Client: Which surface of the target does this nanobody cover?

Consultant: A largely hydrophobic helical face and a neighboring loop on a TfoX N-terminal domain-containing protein from Bacteroidota. Every structure and outcome here is a model's prediction, untested by experiment.

Client: Here is the target: MTKAEEFFIQLTSEIPEVERGKMFGSLCMKTPNGKSAAMFWKDNIVVKLSKELSEEALSLEGTKLFEPMEGKPMKEWVQIPFKHKDKWKKFAIISVASVQILKKKVQGKKKK

And the starting nanobody: EVQLVESGGGLVQAGGSLRLSCVASGITLKRNILAWYRQPPGNERDWVATIYQDITAYADSVKGRFTVSRDNAKNTLYLQMNSLEPEDTATYYCWDGKYNIWGQGTLVTVSS

Modelled complex:
Amino acid sequence: MTKAEEFFIQLTSEIPEVERGKMFGSLCMKTPNGKSAAMFWKDNIVVKLSKELSEEALSLEGTKLFEPMEGKPMKEWVQIPFKHKDKWKKFAIISVASVQILKKKVQGKKKK
Amino acid sequence: EVQLVESGGGLVQAGGSLRLSCVASGITLKRNILAWYRQPPGNERDWVATIYQDITAYADSVKGRFTVSRDNAKNTLYLQMNSLEPEDTATYYCWDGKYNIWGQGTLVTVSS
């Protein structure tokens, strides 16, 4: 376990609104509706941000759009290196609220 | 008994202002991730604004016009909406992330 992974796990415990989970083998923070608000990826945090907040994050050295497959960056998902760990909590919290209302892909067995 | 209750919605002319309130009972809002969402008629619910301690964030469509705030003494979350446009017409909901609870909503109608 790297220092970055330890920090991500500790950060998850500091945000009571999320639970630790996994997505395709990567550590993640799950929101109450089961969405991933943050994912640990190769010593980075990956979070979902609006356009202006993405621009703010992308100004940090080494930060880029999340690109799980080479040549296919994911819009609105930003990968932020561990050297900016002091900013991870802020962006994770913003992502929690942003993803809370996203629909799951599986059609709902659940109705209001 | 835990609940959130929104108020302050109504009919307003374009260019006008409204302040929405979300009063919590049975819980304390102070340290929770809190957010406003809106559901335009016939559409999906959209994220509007988030507040967590000193951190605020806004959807691109409302930034500069809307302000989220919290009054801990009154256990109340606010949304100040200025320069309202017809596209802001929606039912507005507050959400507390710690308890994953929603208010019942307050309708804002912005006329030309």

Numbering runs sequentially along each chain, with no antibody scheme. The first trial combines Y52F and K98R. In the binder, Tyr52 of CDR2 lies against the target's Lys89 and Ile93, and Lys98 of CDR3 against its Glu17. What happens?

Consultant: The pair is computed to be favorable and carries forward. Phe52 keeps the same partners, while Arg98 adds contact with the target's Pro16 and hydrogen-bonds to its backbone. Shedding a hydroxyl beside nonpolar surface may help, as may arginine's reach, but their contributions cannot be separated.

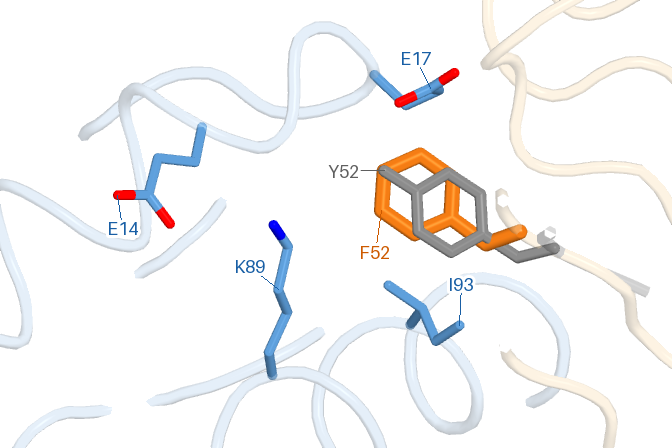
Y52F near the target's Glu14, Glu17, Lys89 and Ile93, with the old side chain gray, the new one orange and target residues blue. These views use one predicted model apiece and draw its polar contacts as dashes; a bond that most other predictions lack is treated as absent in the text.

Client: How does Q53E compare with the best design so far? Gln53 in CDR2 only grazes the target's Lys89.

Consultant: It is computed to be neutral and is not kept. Despite the nearby positive charge, the glutamate finds no lasting partner.

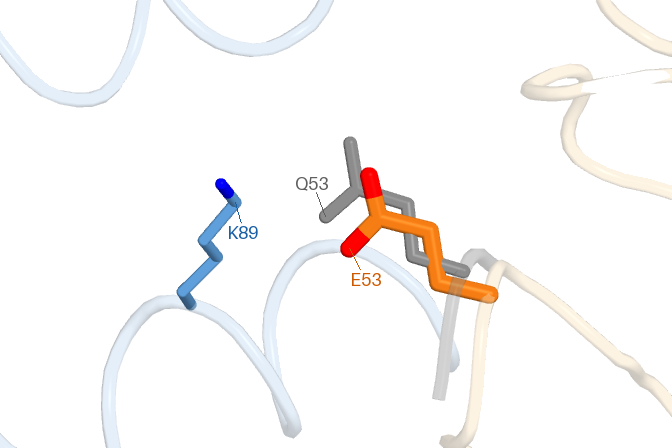
Q53E beside the target's Lys89.

Client: What about F52L with I55V? In CDR2, Phe52 meets the target's Lys89 and Ile93, and Ile55 its Lys90 and Ile93.

Consultant: That variant is far less likely to bind, by the model. Leu52 trades its partners for the target's Ile15, and Val55 touches Lys89 and Ile93. The smaller side chains probably cover this patch less well.

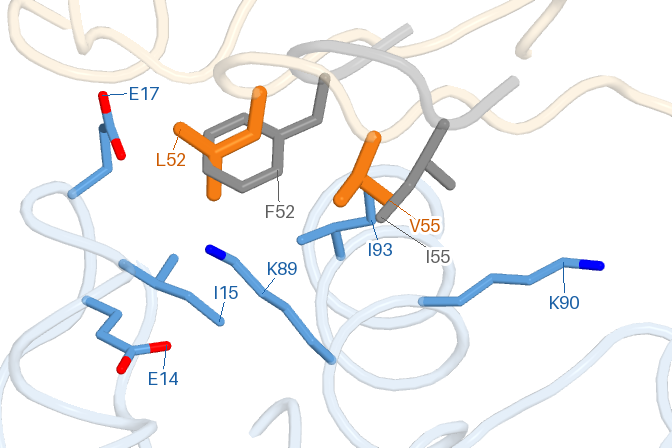
F52L and I55V with the target's Ile15, Lys89, Lys90 and Ile93.

Client: And T56S, where CDR2's Thr56 brushes the target's Lys90?

Consultant: The model sees no real difference, so Thr56 stays. Serine makes the same faint contact, suggesting the methyl group contributes little.

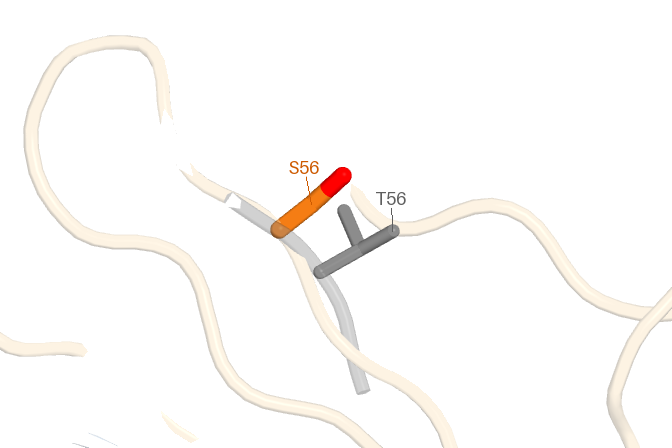
T56S, with no target residue close enough to draw.

Client: Take W95F and N100S in CDR3. Trp95 rests on the target's Ala97 and Gln100, and the binder's Asn100 hydrogen-bonds to that glutamine.

Consultant: Together they are computed to be strongly unfavorable. Phe95 touches the target's Gln100 and Ile101 but leaves Ala97, and Ser100 loses the hydrogen bond. Either the smaller ring or the shorter polar side chain could be responsible.

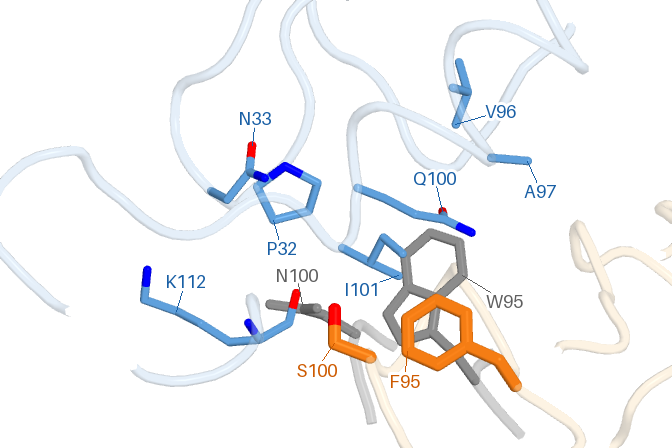
W95F and N100S near the target's Ala97, Gln100 and Ile101.

Client: What does A57S do? Ala57 in CDR2 sits against the target's Ile94.

Consultant: It leaves the design less likely to bind, by the model. Ser57 still touches Ile94, but the binder's Trp47 no longer does. A hydroxyl probably suits this greasy spot poorly.

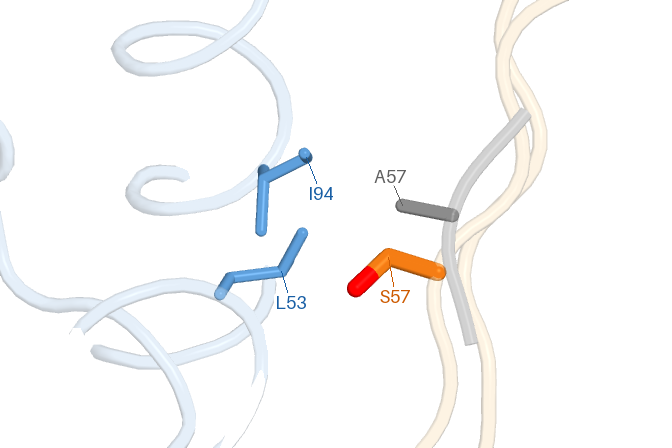
A57S with the target's Leu53 and Ile94.

Client: Suppose we pair R98V with N100M. Arg98 contacts the target's Pro16 and Glu17, bonding to the Pro16 backbone, while Asn100 bonds to the target's Gln100.

Consultant: The change is computed to be highly unfavorable. The model cannot place this binder reliably, so there are no new contacts to interpret. Neither replacement side chain can hydrogen-bond as the originals do, which may be why.

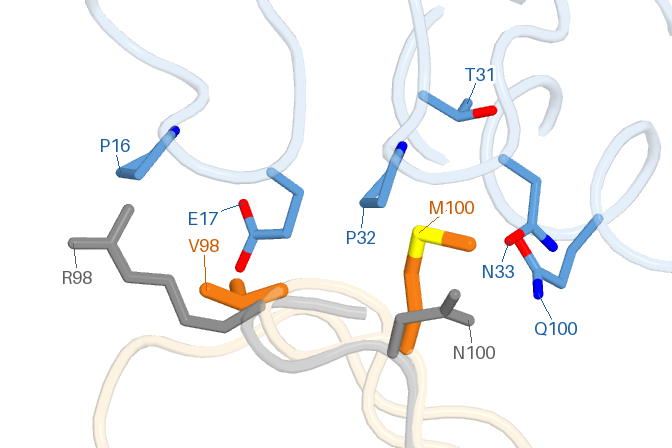
R98V and N100M laid onto the earlier design's pose, near the target's Pro16, Glu17 and Gln100.

Client: How about F52Y with W95Q? Phe52 lies on the target's Lys89 and Ile93, and Trp95 on its Ala97 and Gln100.

Consultant: By the model, this design is much less likely to bind. The binder shifts, Tyr52 bonds to the target's Glu14 backbone, and Gln95 scarcely reaches Gln100. The framework's Tyr37 also loses its hydrogen bond to the target's Ala97 backbone. Losing the broad tryptophan ring is a plausible cause, though it is not isolated.

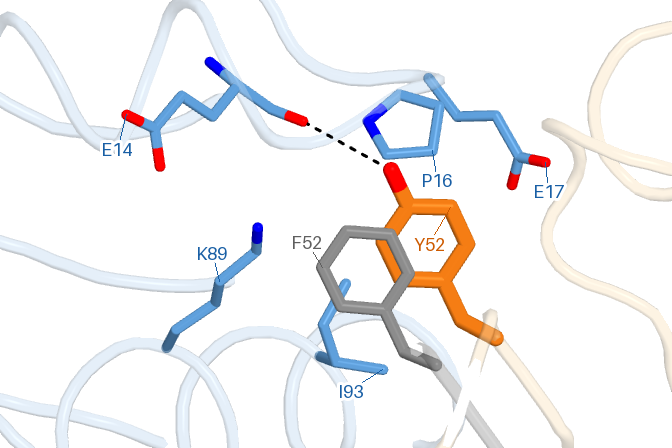
F52Y with the target's Glu14, Pro16, Lys89 and Ile93.

Client: And Q53D with R98Y? Gln53 skims the target's Lys89, and Arg98 meets its Pro16 and Glu17.

Consultant: They are computed to be unfavorable. Asp53 has no stable partner. Tyr98 keeps both neighbors but lacks arginine's bond to the Pro16 backbone and its positive charge near Glu17, which may account for the drop.

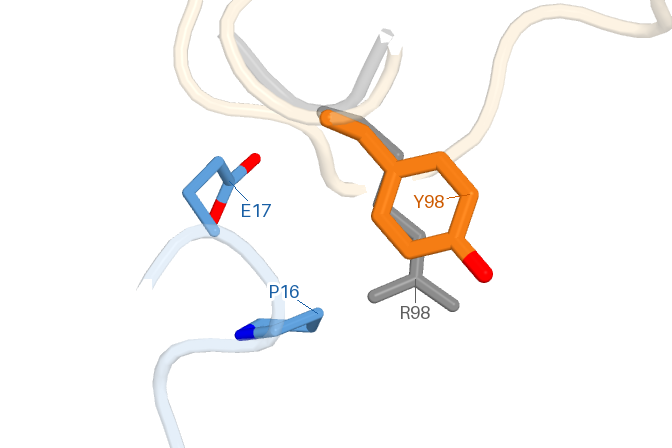
R98Y beside the target's Pro16 and Glu17.

Client: Does Y58H matter? Tyr58 in CDR2 has only glancing contact with the target's Leu53.

Consultant: The variant is about as likely to bind, by the model, and is not adopted. His58 makes no persistent contact, so this position seems peripheral.

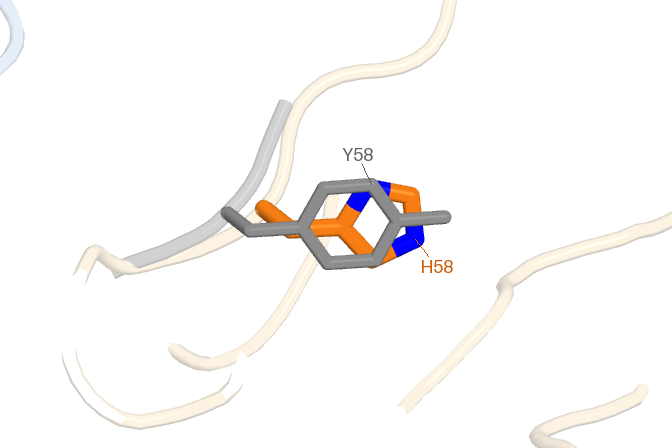
Y58H, with no target residue within drawing range.

Client: Consider N32T with F52Y. Asn32 in CDR1 brushes the target's Glu17, and Phe52 covers its Lys89 and Ile93.

Consultant: The combination is computed to be unfavorable, even though Thr32 hydrogen-bonds to Glu17 and Tyr52 to the target's Glu14 backbone. Tyr52 leaves Lys89, and the binder's Trp47 and Arg98 lose the target's Ile94 and Pro16, respectively. The added bonds may not repay the disturbed packing.

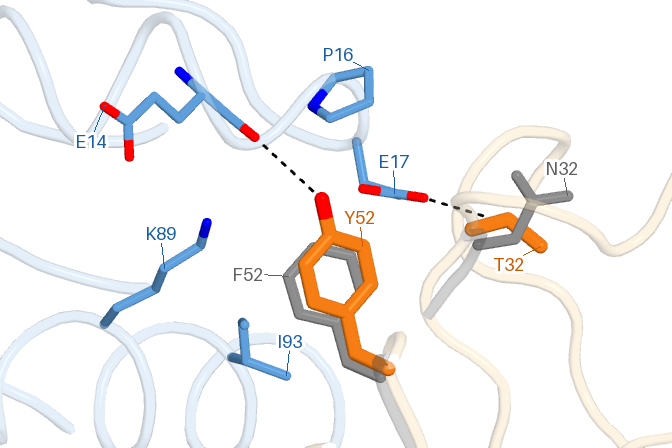
N32T and F52Y near the target's Glu14, Glu17, Lys89 and Ile93.

Client: What of T50W with R98Y? Thr50 in CDR2 lightly touches the target's Ile93 and Ala97, and Arg98 still engages its Pro16 and Glu17.

Consultant: The result is far less likely to bind, by the model, and no trustworthy arrangement emerges. Tyr98 appears earlier with a milder penalty, so tryptophan crowding the helix is a reasonable suspicion.

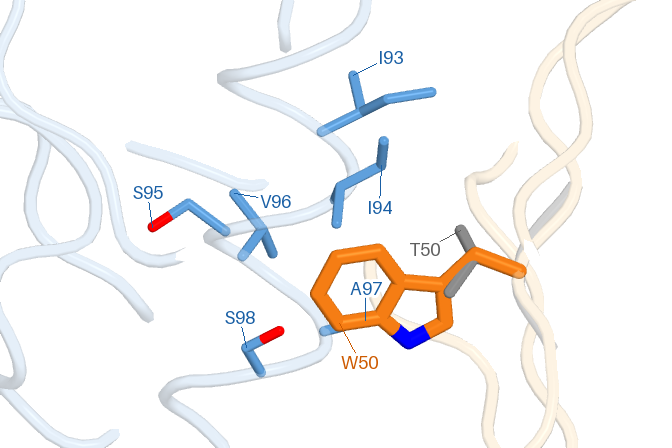
T50W laid onto the earlier design's pose, near the target's Ile93, Ile94 and Ala97.

Client: And T56D with Y58S? The old residues graze the target's Lys90 and Leu53, respectively.

Consultant: These are computed to be neutral and are left behind. Both contacts remain marginal, consistent with tolerant positions at the rim.

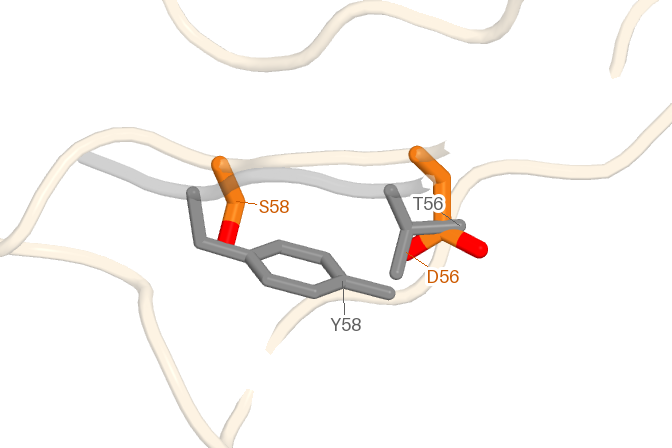
T56D and Y58S, with no target residue near enough to show.

Client: What happens with G97N? Gly97 in CDR3 hardly reaches the target's Glu17 and Pro32.

Consultant: The design becomes more likely to bind, by the model, and is now the best design so far. Asn97 touches the target's Glu17 and hydrogen-bonds to its Pro16 backbone and to Gln100, apparently bridging loop and helix. The pose shifts, and the binder's Ile33 exchanges its Glu17 contacts for Pro16.

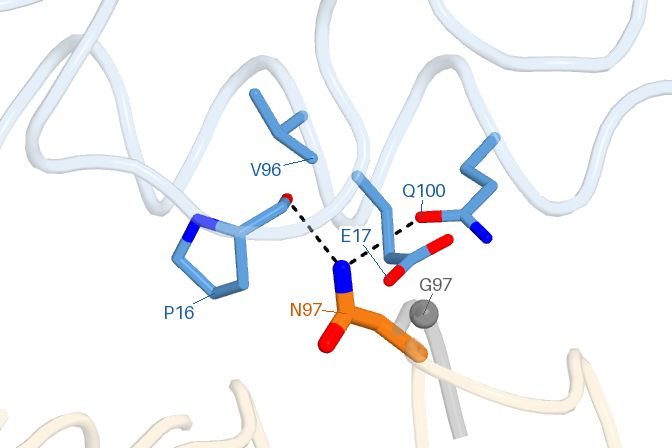
G97N with the target's Pro16, Glu17, Val96 and Gln100.

Client: On that design, how do N32S and T50I fare? Asn32 now skims the target's Pro16, and Thr50 its Ile93 and Ala97.

Consultant: They are computed to be favorable, and both carry forward. Ser32 remains marginal, while Ile50 nestles against the target's Ile94 and Ala97. Better hydrophobic filling is the likely explanation, though neither edit is tried alone.

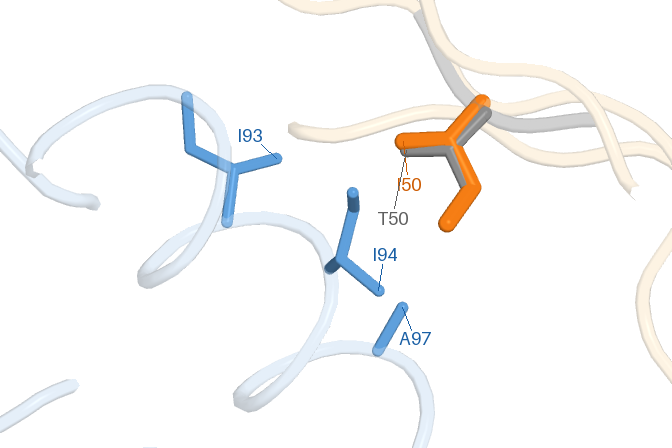
T50I with the target's Ile93, Ile94 and Ala97.

Client: What about R98F? Arg98 lies along the target's Pro16 and Glu17.

Consultant: That edit makes the design less likely to bind, by the model. Phe98 touches only Glu17, and a neutral ring presumably complements this acidic residue less well than arginine.

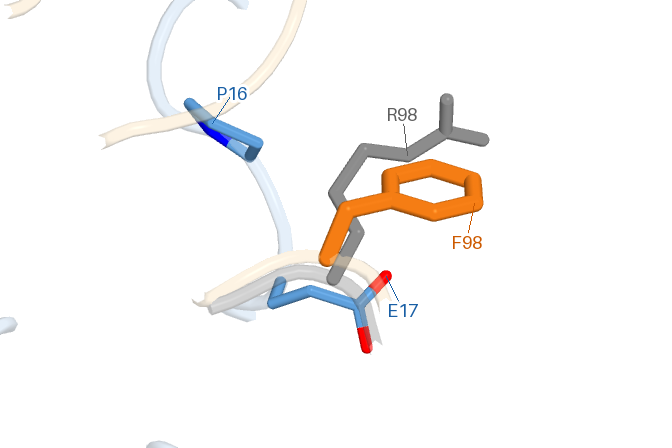
R98F beside the target's Pro16 and Glu17.

Client: And R31V with Q53W? Arg31 in CDR1 brushes the target's Pro16, and Gln53 now hydrogen-bonds to its Lys89.

Consultant: The pair is computed to be unfavorable. Val31 stays marginal, and Trp53 has no lasting contact. The lost hydrogen bond may explain it, though Val31 could contribute.

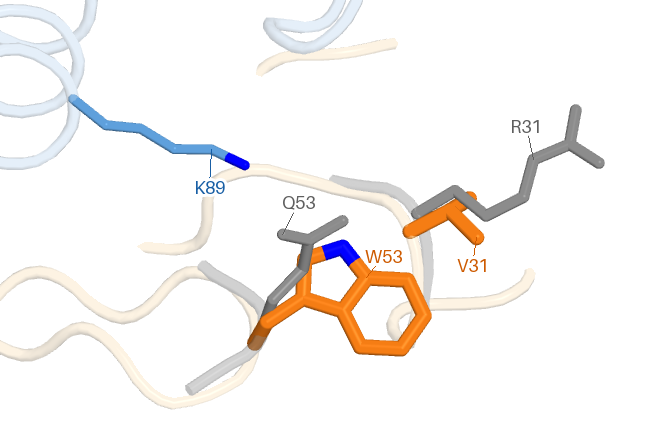
R31V and Q53W, with the target's Lys89.

Client: Which design is best overall?

Consultant: The one carrying N32S, T50I, Y52F, G97N and K98R. By the model, it is far more likely to bind than the start, and its interface is predicted with confidence.

Its sequence is: EVQLVESGGGLVQAGGSLRLSCVASGITLKRSILAWYRQPPGNERDWVAIIFQDITAYADSVKGRFTVSRDNAKNTLYLQMNSLEPEDTATYYCWDNRYNIWGQGTLVTVSS

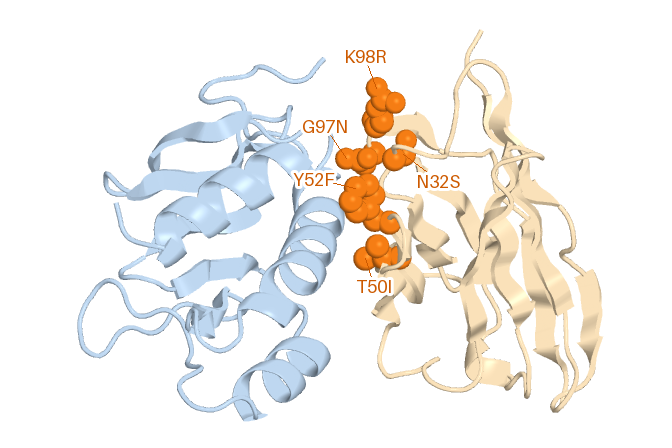
The final complex, with the target pale blue, the binder pale orange and side chains that differ from the start as orange spheres.

Client: So what does this target want from a binder?

Consultant: The predictions favor nonpolar cover for the target's helical face around Ile93, Ile94 and Ala97, supplied by the binder's Ile50, Phe52, Ile55, Ala57 and Trp95. The binder's Ile33, Tyr37, Trp47 and Trp102 extend that cover, although no trial varies them.

Alongside it, they favor well-placed polar groups: the binder's Asn97 linking the target's Pro16 backbone and Gln100, Arg98 beside the target's Glu17, and probably Gln53 reaching its Lys89. Binder positions 56 and 58 appear tolerant.

They disfavor serine at binder position 57 and aromatic rings at 98. On the weaker evidence of paired edits, they also argue against tryptophan at 50, tyrosine at 52, shrinking 52, 55 or 95, and replacing Asn100.